# Reshaping an antibody interface on phosphoribosyl-ATP pyrophosphatase

The target was phosphoribosyl-ATP pyrophosphatase from Listeria monocytogenes serotype 4b: MLNDLYEEIKLRKTQPREGSYTNYLFDKGLDKILKKVGEEATEVVIAAKNNEQELIAEVSDLTYHLLVLLAEQNIPLSKIQAELQNREGKLSTTRDRKEINDL

The starting design was an antibody Fv: VH: EVQLVQSGAEVKKPGASVKVSCKASGYNFSNHYTHWVRQAPGQGLEWIGGILLLLDKLIYRRKFQGRVTMTADTSTSTVYMELSSLRSEDTAVYYCARQHSKRLDYWGQGTLVTVSS VL: DVQVTQSPSSLSASVGDRVTITCRSSQSLSGGFGRKGLSWYLHKPGKAPQLLIYEASTRASGVPDRFSGSGSGTDFTLTISSLQPEDFATYYCMQIDDFQPTFGQGTKVEIK

The two are predicted to dock like this:
Amino acid sequence: MLNDLYEEIKLRKTQPREGSYTNYLFDKGLDKILKKVGEEATEVVIAAKNNEQELIAEVSDLTYHLLVLLAEQNIPLSKIQAELQNREGKLSTTRDRKEINDL
Amino acid sequence: EVQLVQSGAEVKKPGASVKVSCKASGYNFSNHYTHWVRQAPGQGLEWIGGILLLLDKLIYRRKFQGRVTMTADTSTSTVYMELSSLRSEDTAVYYCARQHSKRLDYWGQGTLVTVSS
Amino acid sequence: DVQVTQSPSSLSASVGDRVTITCRSSQSLSGGFGRKGLSWYLHKPGKAPQLLIYEASTRASGVPDRFSGSGSGTDFTLTISSLQPEDFATYYCMQIDDFQPTFGQGTKVEIK
């Protein structure tokens, strides 16, 4: 799913389409895309305190704008996937920090 | 039920300050932007600023920067807007409104502020 | 700053008329998933503004179905299919960009 969405976003960059919001973002450029990423991240924080349907909507919007950012910067989605895979099984735990305080 | 209840009408002289309150009920007001919007006689709706306690954010319209201060009291679920150095053109009805997504879904009843000598 | 401009600034119409108000934004209000950040408000003297339409076309709770909204990108329309006596009011479109609302200048609808 994310790969298909990312390919469609890239397609708008090379094959523009009249009335496309994705093309509007590319036409406005990096600063506009960055502003939208920040705005959508704030909407996620607000929605998490509100309800599940809003949270799902805002997370989806943030994800979309992050993919537009990657496409604007010519970063393949596969590089993000590789980075996440390299971190697999290496998530930190809070247990060690709590035991340090107990010492 | 969601409700925004504002303080009563005020009459002020030029150069004074006014502080309008907006008491929220029926929701956690810290998790939503509360905006202030005014309407002067014969004019349209004009946004003044907004406050979001969740992230300690304050946004003032540039026109009001330096004259407006927004604060909140979480113990009473109340947002305040203070406008200083009042002029006659500040005569307006002042509204508070809750932001939900990309809309202002609940509004206070309005507070008339009259600035006259 | 994002600006929204309404047309007309005022109009007169008879009960039963179809009324159309337009709103144009200085930047696109269409989201990547078709969520449109344009809302419409009704304002009568002595009353608080009332949300009518959000996301360009969704009626708020309790709003009669004679009110409809449409549009995408930069061009949006509010339609009142059969004007009623209680519909005389000033109508505003509004968008929020980075948590900063911008209202249109308003359209005053007067009943003949």

Numbering runs sequentially along each chain. Antibody residues are marked VH or VL, and unmarked residues belong to the target. All structures and the effects of each substitution were inferred computationally, not measured.

The site was a helical surface with several kinds of chemistry. CDR-H1 and CDR-H2 covered a hydrophobic patch at V45 and I46, beside K49. CDR-H3 and CDR-L3 met a charged stretch running from K32 to E43. CDR-L1 faced the acidic E58 and D61 and the aromatic Y21, Y24 and Y64.

## 1. VH N31E/VL S28K

In the starting design, which served as the first running best, VH N31 rested against K49 and VL S28 against Y24. When these substitutions were introduced, predicted binding weakened slightly, and they were dropped.

VH E31 stayed against K49 without forming a salt bridge. VL K28 reached Y21 and the G19 backbone, while VL Q27 lost its hold on Y24. Either substitution could have caused the small decline.

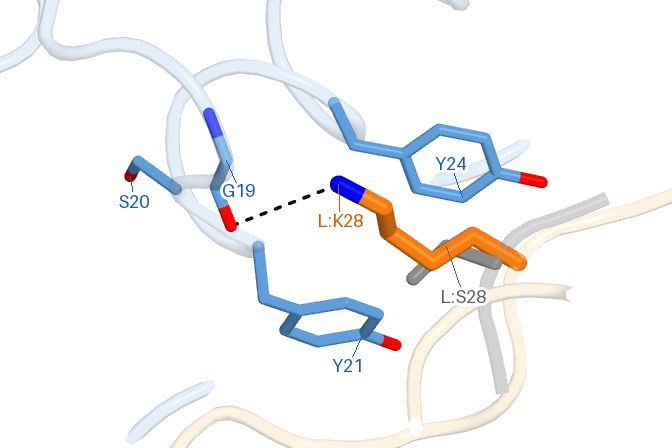
VL S28K near target G19, Y21 and Y24, with the old side chain in gray, the new one in orange and target residues in blue. Here and below, any dashes link polar atoms that lie close in one sampled model; the discussion ignores those that don't recur across predictions.

## 2. VL G32L/F33I

VL G32 grazed Y21 and Y64, and VL F33 lay across S60, D61 and Y64. Incorporating the pair made little difference to predicted affinity, so the running best stood.

VL L32 reached E8, but VL I33 kept only Y64, and VL R35 lost its salt bridge to D61. Gains and losses may have cancelled.

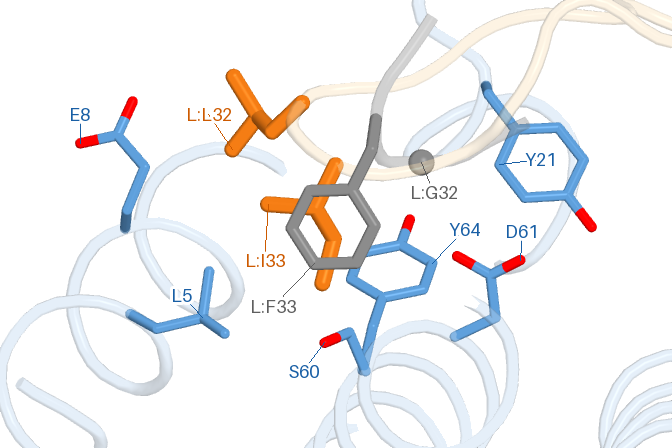
VL G32L/F33I with target L5, E8, Y21, S60, D61 and Y64.

## 3. VL G31W

VL G31 made only glancing contact with Y21. Engineered into the running best, tryptophan preserved modelled binding without improving it, and was not kept.

The indole settled against Y21, while VL S28 left Y24 and VL Q27 lost its hydrogen bond to K32. The loop seemed to trade old contacts for new.

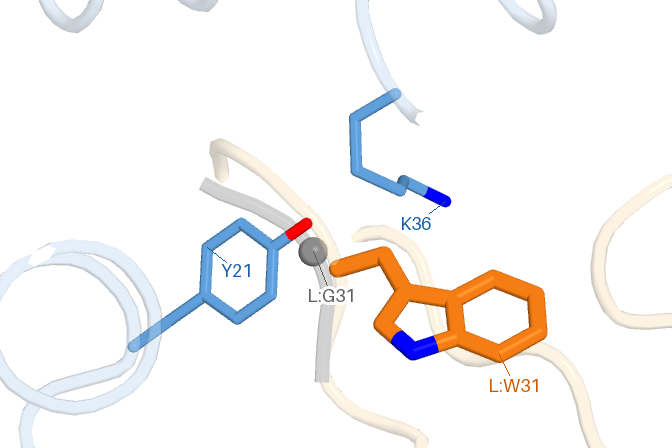
VL G31W beside target Y21 and K36.

## 4. VL G31D/R35L

VL G31 skimmed Y21, and VL R35 formed salt bridges with E58 and D61. Compared with the running best, this variant was predicted to bind about equally well, and it was set aside.

VL D31 met Y21 but sat near the like-charged D61, and VL L35 made no lasting contact. The contacts do not explain why losing the arginine cost so little.

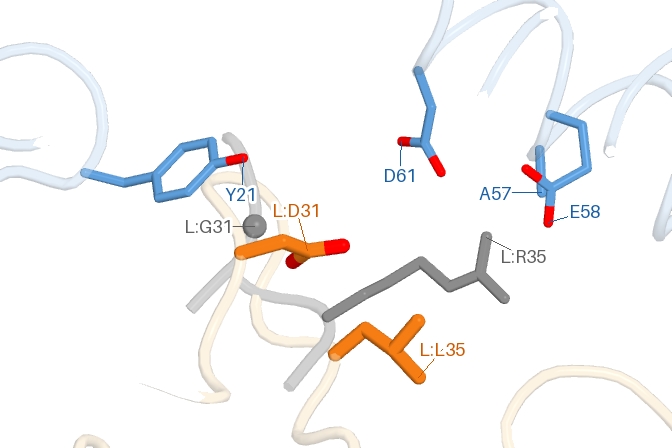
VL G31D/R35L with target Y21, A57, E58 and D61.

## 5. VL G31N/R35L

This variant again replaced VL G31, near Y21, and VL R35, the partner of E58 and D61. With both substitutions introduced, computed binding was essentially unchanged, and neither was retained.

VL N31 leaned on Y21, and VL L35 was again disengaged. This time VL K36 formed salt bridges with E40, E58 and D61, possibly standing in for the arginine.

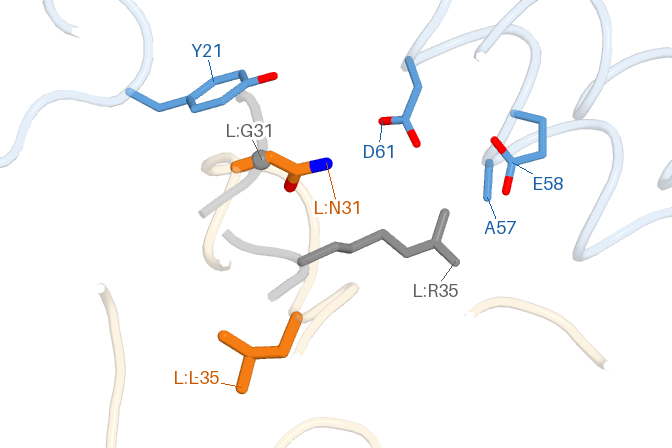
VL G31N/R35L with target Y21, A57, E58 and D61.

## 6. VL G31M

VL G31, at the edge of Y21, became a flexible methionine. Incorporating it had no clear effect on predicted affinity, so the glycine stayed.

VL M31 only brushed Y21, D61 and H65. Like the earlier replacements here, it probably added too little net contact to matter.

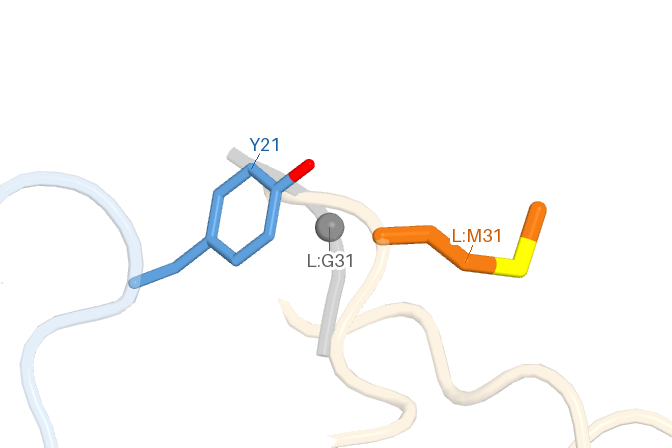
VL G31M beside target Y21.

## 7. VL T58N/F99H

VL T58 had no consistent contact, whereas VL F99 sat against E39, T42, E43 and I46. Engineered into the running best, the pair left modelled binding about level and was not carried forward.

VL N58 remained out of contact. VL H99 kept E39 and T42, gave up I46 and hydrogen-bonded to E43, which lost its salt bridge with VH K102. A polar ring appeared acceptable on this partly acidic surface.

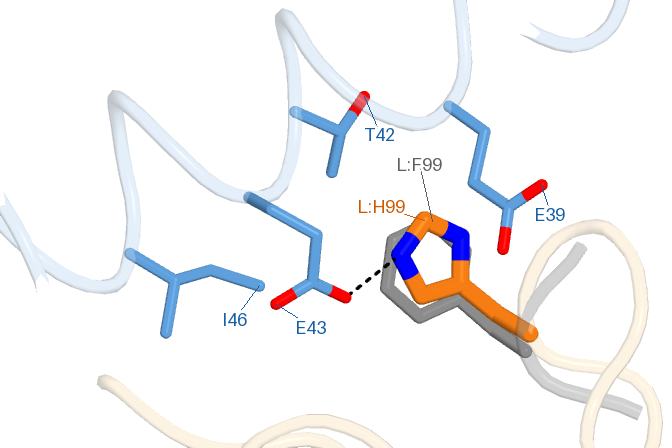
VL F99H with target E39, T42, E43 and I46.

## 8. VL S30R/D98H

VL S30 lightly touched Y21. VL D98 lay against K35 and made a backbone hydrogen bond with E39, despite their like charges. Against the running best, the variant's predicted binding was judged worse, and it was rejected.

VL R30 formed salt bridges with E40 and D61 but approached the positive K36. VL H98 shifted to Y24 and K32, and VH K102 lost its bridges to E39 and E43. Disturbing this charged network may have outweighed the gains, though neither substitution was tested alone.

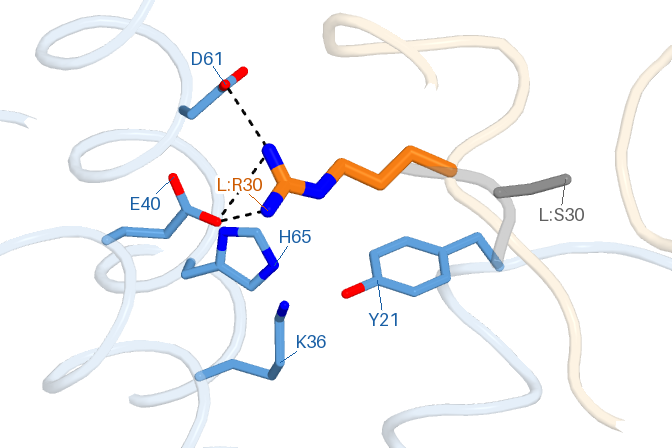
VL S30R among target Y21, K36, E40, D61 and H65.

## 9. VH N31I/VL G32A

VH N31 contacted K49, and VL G32 just reached Y21 and Y64. When both were replaced, predicted binding was probably weakened, and the running best stood.

VH I31 stayed on K49, and VL A32 sat more firmly against the tyrosines. Elsewhere, VH K102 lost E43 and VL S28 lost Y24. Both losses also occurred in neutral variants, so the cause remained unclear.

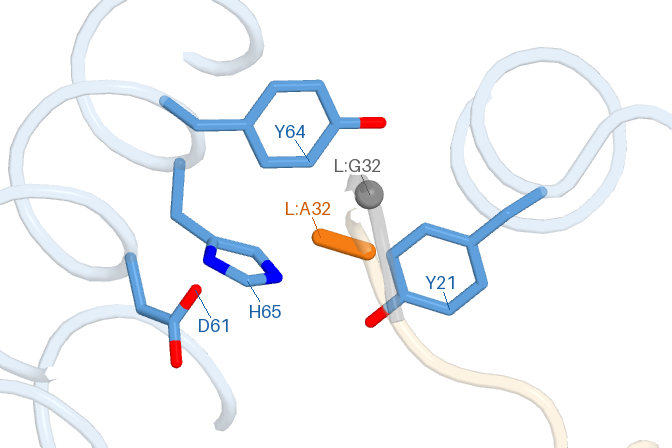
VL G32A with target Y21, D61, Y64 and H65.

## 10. VH Q99K

VH Q99 made marginal contact with E43. Incorporating lysine left expected affinity about the same, and it was not adopted.

VH K99 formed a salt bridge with E43, while VH K102 moved from E39 and E43 to E40. The extra charge seemed mainly to redistribute pairings along the acidic stretch.

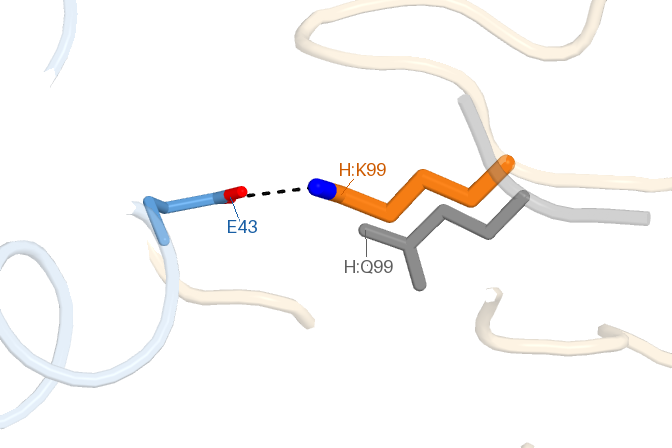
VH Q99K beside target E43.

## 11. VL G31L/G32M

Both VL glycines grazed Y21, and VL G32 also brushed Y64. Engineered into the running best, the larger residues roughly preserved predicted binding and were not kept.

VL M32 spread over Y21, D61, Y64 and H65, while VL L31 hardly reached K36. However, VL F33 lost Y64 and VL R35 lost E58, suggesting that the methionine gained ground at its neighbours' expense.

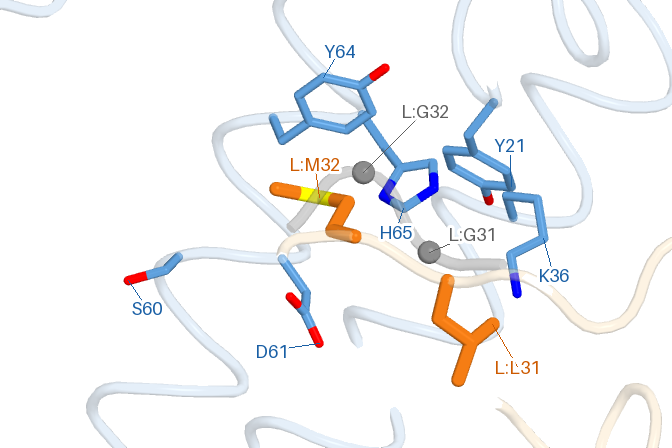
VL G31L/G32M with target Y21, K36, D61, Y64 and H65.

## 12. VH N31L

VH N31, lying against K49, was changed on its own. Compared with the running best, the variant was predicted to bind worse, so the asparagine stayed.

VH L31 still touched K49, but VH L52 lost I46, VH L54 lost K49 and VH K102 lost E43. Together with the glutamate and isoleucine variants, this suggested that a small neutral amide helped the VH loops seat well.

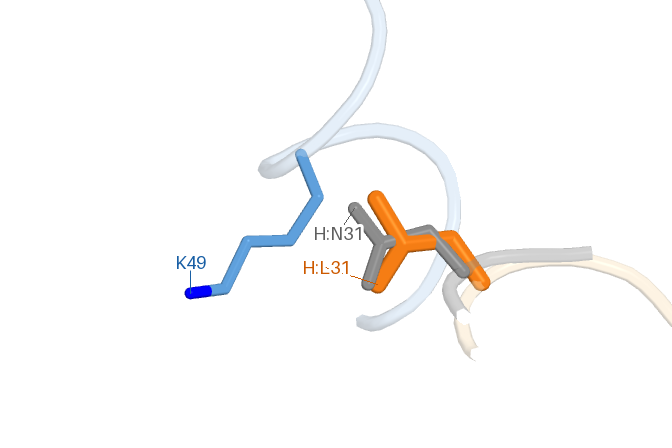
VH N31L beside target K49.

## 13. VH L55N/VL S30F

VH L55 covered V45, and VL S30 skimmed Y21. When these substitutions were introduced, modelled binding weakened, and both were discarded.

VH N55 only grazed T42 and V45, and VL F30 gained no firmer hold on Y21. VL R35 also lost D61. Removing a hydrophobic partner from V45 was a plausible cost, but bulk at VL position 30 could have contributed too.

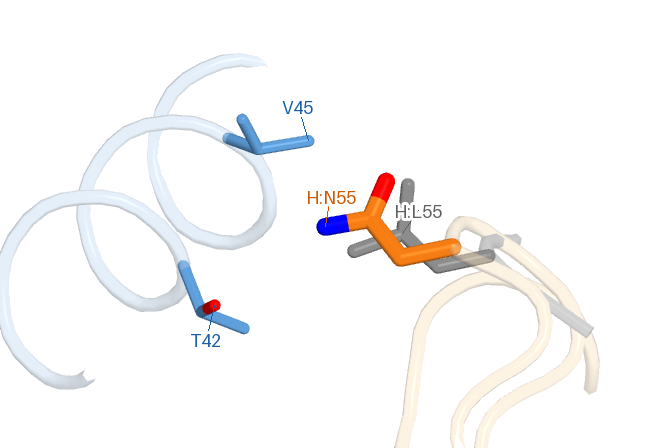
VH L55N near target T42 and V45.

## 14. VL Q27I/F33T

VL Q27 lay against Y24 and hydrogen-bonded to it and to K32. VL F33 covered S60, D61 and Y64. Incorporating the pair boosted predicted affinity, and this variant became the running best.

VL I27 kept only a faint contact with Y24, while VL S28 gained Y21. VL T33 stayed against S60 and D61 and added a hydrogen bond to D61. Its hydroxyl may have suited this partly acidic surface, but the gain could not be assigned to either substitution.

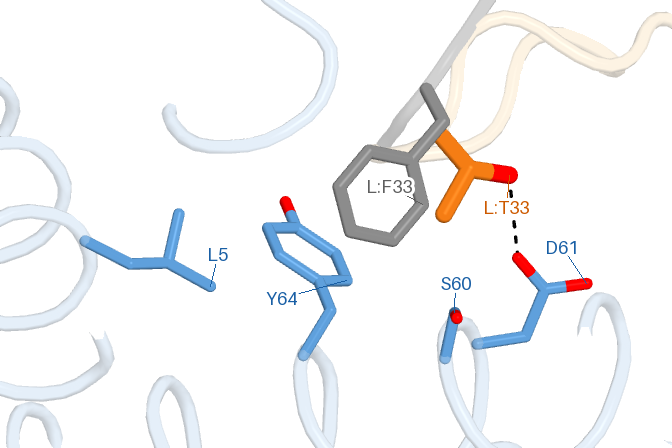
VL F33T with target L5, S60, D61 and Y64.

## 15. VL S30G/G34V

VL S30 still only brushed Y21, and VL G34 had no stable contact. Engineered into the new running best, the pair tightened predicted binding and was carried forward.

VL V34 nestled against Y21, Y64 and H65, while VL G30 remained peripheral. VL T33 left S60 and D61, so its hydrogen bond was apparently dispensable, and VH S101 gained one to E58. Valine could have supplied a compact nonpolar partner for the rings, with glycine letting the loop adjust, although their effects were not separated.

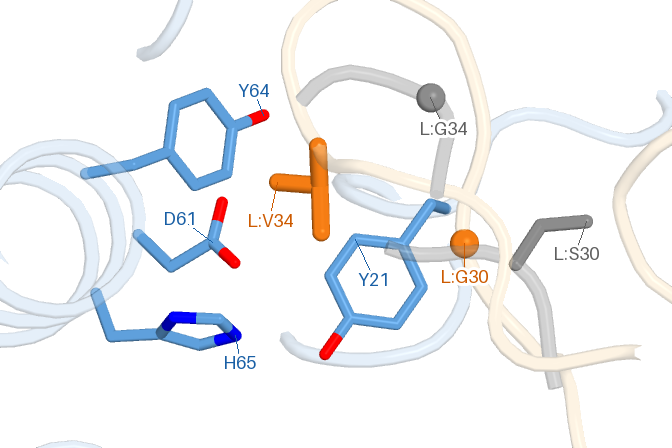
VL S30G/G34V with target Y21, D61, Y64 and H65.

## 16. VL T33Y

VL T33 now rested against Y64. Set against the running best, the tyrosine variant was predicted to bind better, and it was kept.

VL Y33 retained Y64, extended to L5 and E8, and hydrogen-bonded to E8. The ring probably provided reach and nonpolar contact, while its hydroxyl offered the glutamate a partner.

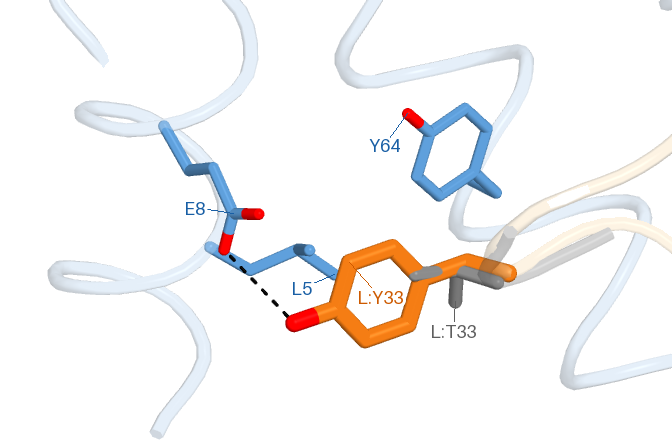
VL T33Y with target L5, E8 and Y64.

## The overall best design

The best design carried VL Q27I/S30G/F33Y/G34V, all in CDR-L1, with VH unchanged. It was predicted to bind far better than the start, and its interface was modelled with confidence.

Its sequence was: VH: EVQLVQSGAEVKKPGASVKVSCKASGYNFSNHYTHWVRQAPGQGLEWIGGILLLLDKLIYRRKFQGRVTMTADTSTSTVYMELSSLRSEDTAVYYCARQHSKRLDYWGQGTLVTVSS VL: DVQVTQSPSSLSASVGDRVTITCRSSISLGGGYVRKGLSWYLHKPGKAPQLLIYEASTRASGVPDRFSGSGSGTDFTLTISSLQPEDFATYYCMQIDDFQPTFGQGTKVEIK

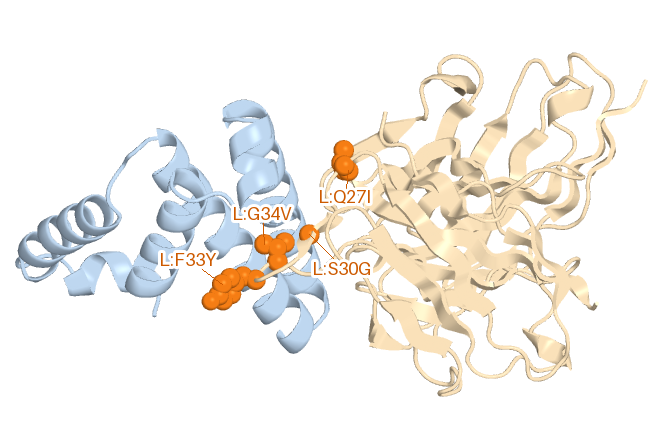
The whole final complex, with the target in pale blue, the antibody in pale orange and side chains that differ from the start as orange spheres.

## What this target wants from a binder

In CDR-L1, the predictions favored an aromatic side chain with a hydroxyl, VL Y33, against L5, E8 and Y64. Beside it they favored a compact hydrophobe, VL V34, against Y21, Y64 and H65. Only the tyrosine's benefit was isolated, and only in a loop already carrying VL I27, VL G30 and VL V34.

Around V45, I46 and K49, the favored design kept a hydrophobic cover from VH Y33, VH L52, VH L54 and VH L55, with the neutral amide of VH N31 at its edge. In the charged middle, VH K102 paired with E39 and E43, VL D97 paired with K32, VL D98 lay against K35, and VL F99 supplied a ring over T42. VH S101 and VL R35 engaged E54 and E58, with the arginine also reaching D61, although it had been replaceable in the starting loop.

The predictions argued against replacing VH N31, most clearly with leucine. They also disfavored a large residue at VL position 30 combined with either VL D98H or VH L55N. Extra bulk at VL positions 31 and 32 and extra positive charge at VH position 99 brought no predicted gain, probably because new contacts there tended to displace existing ones.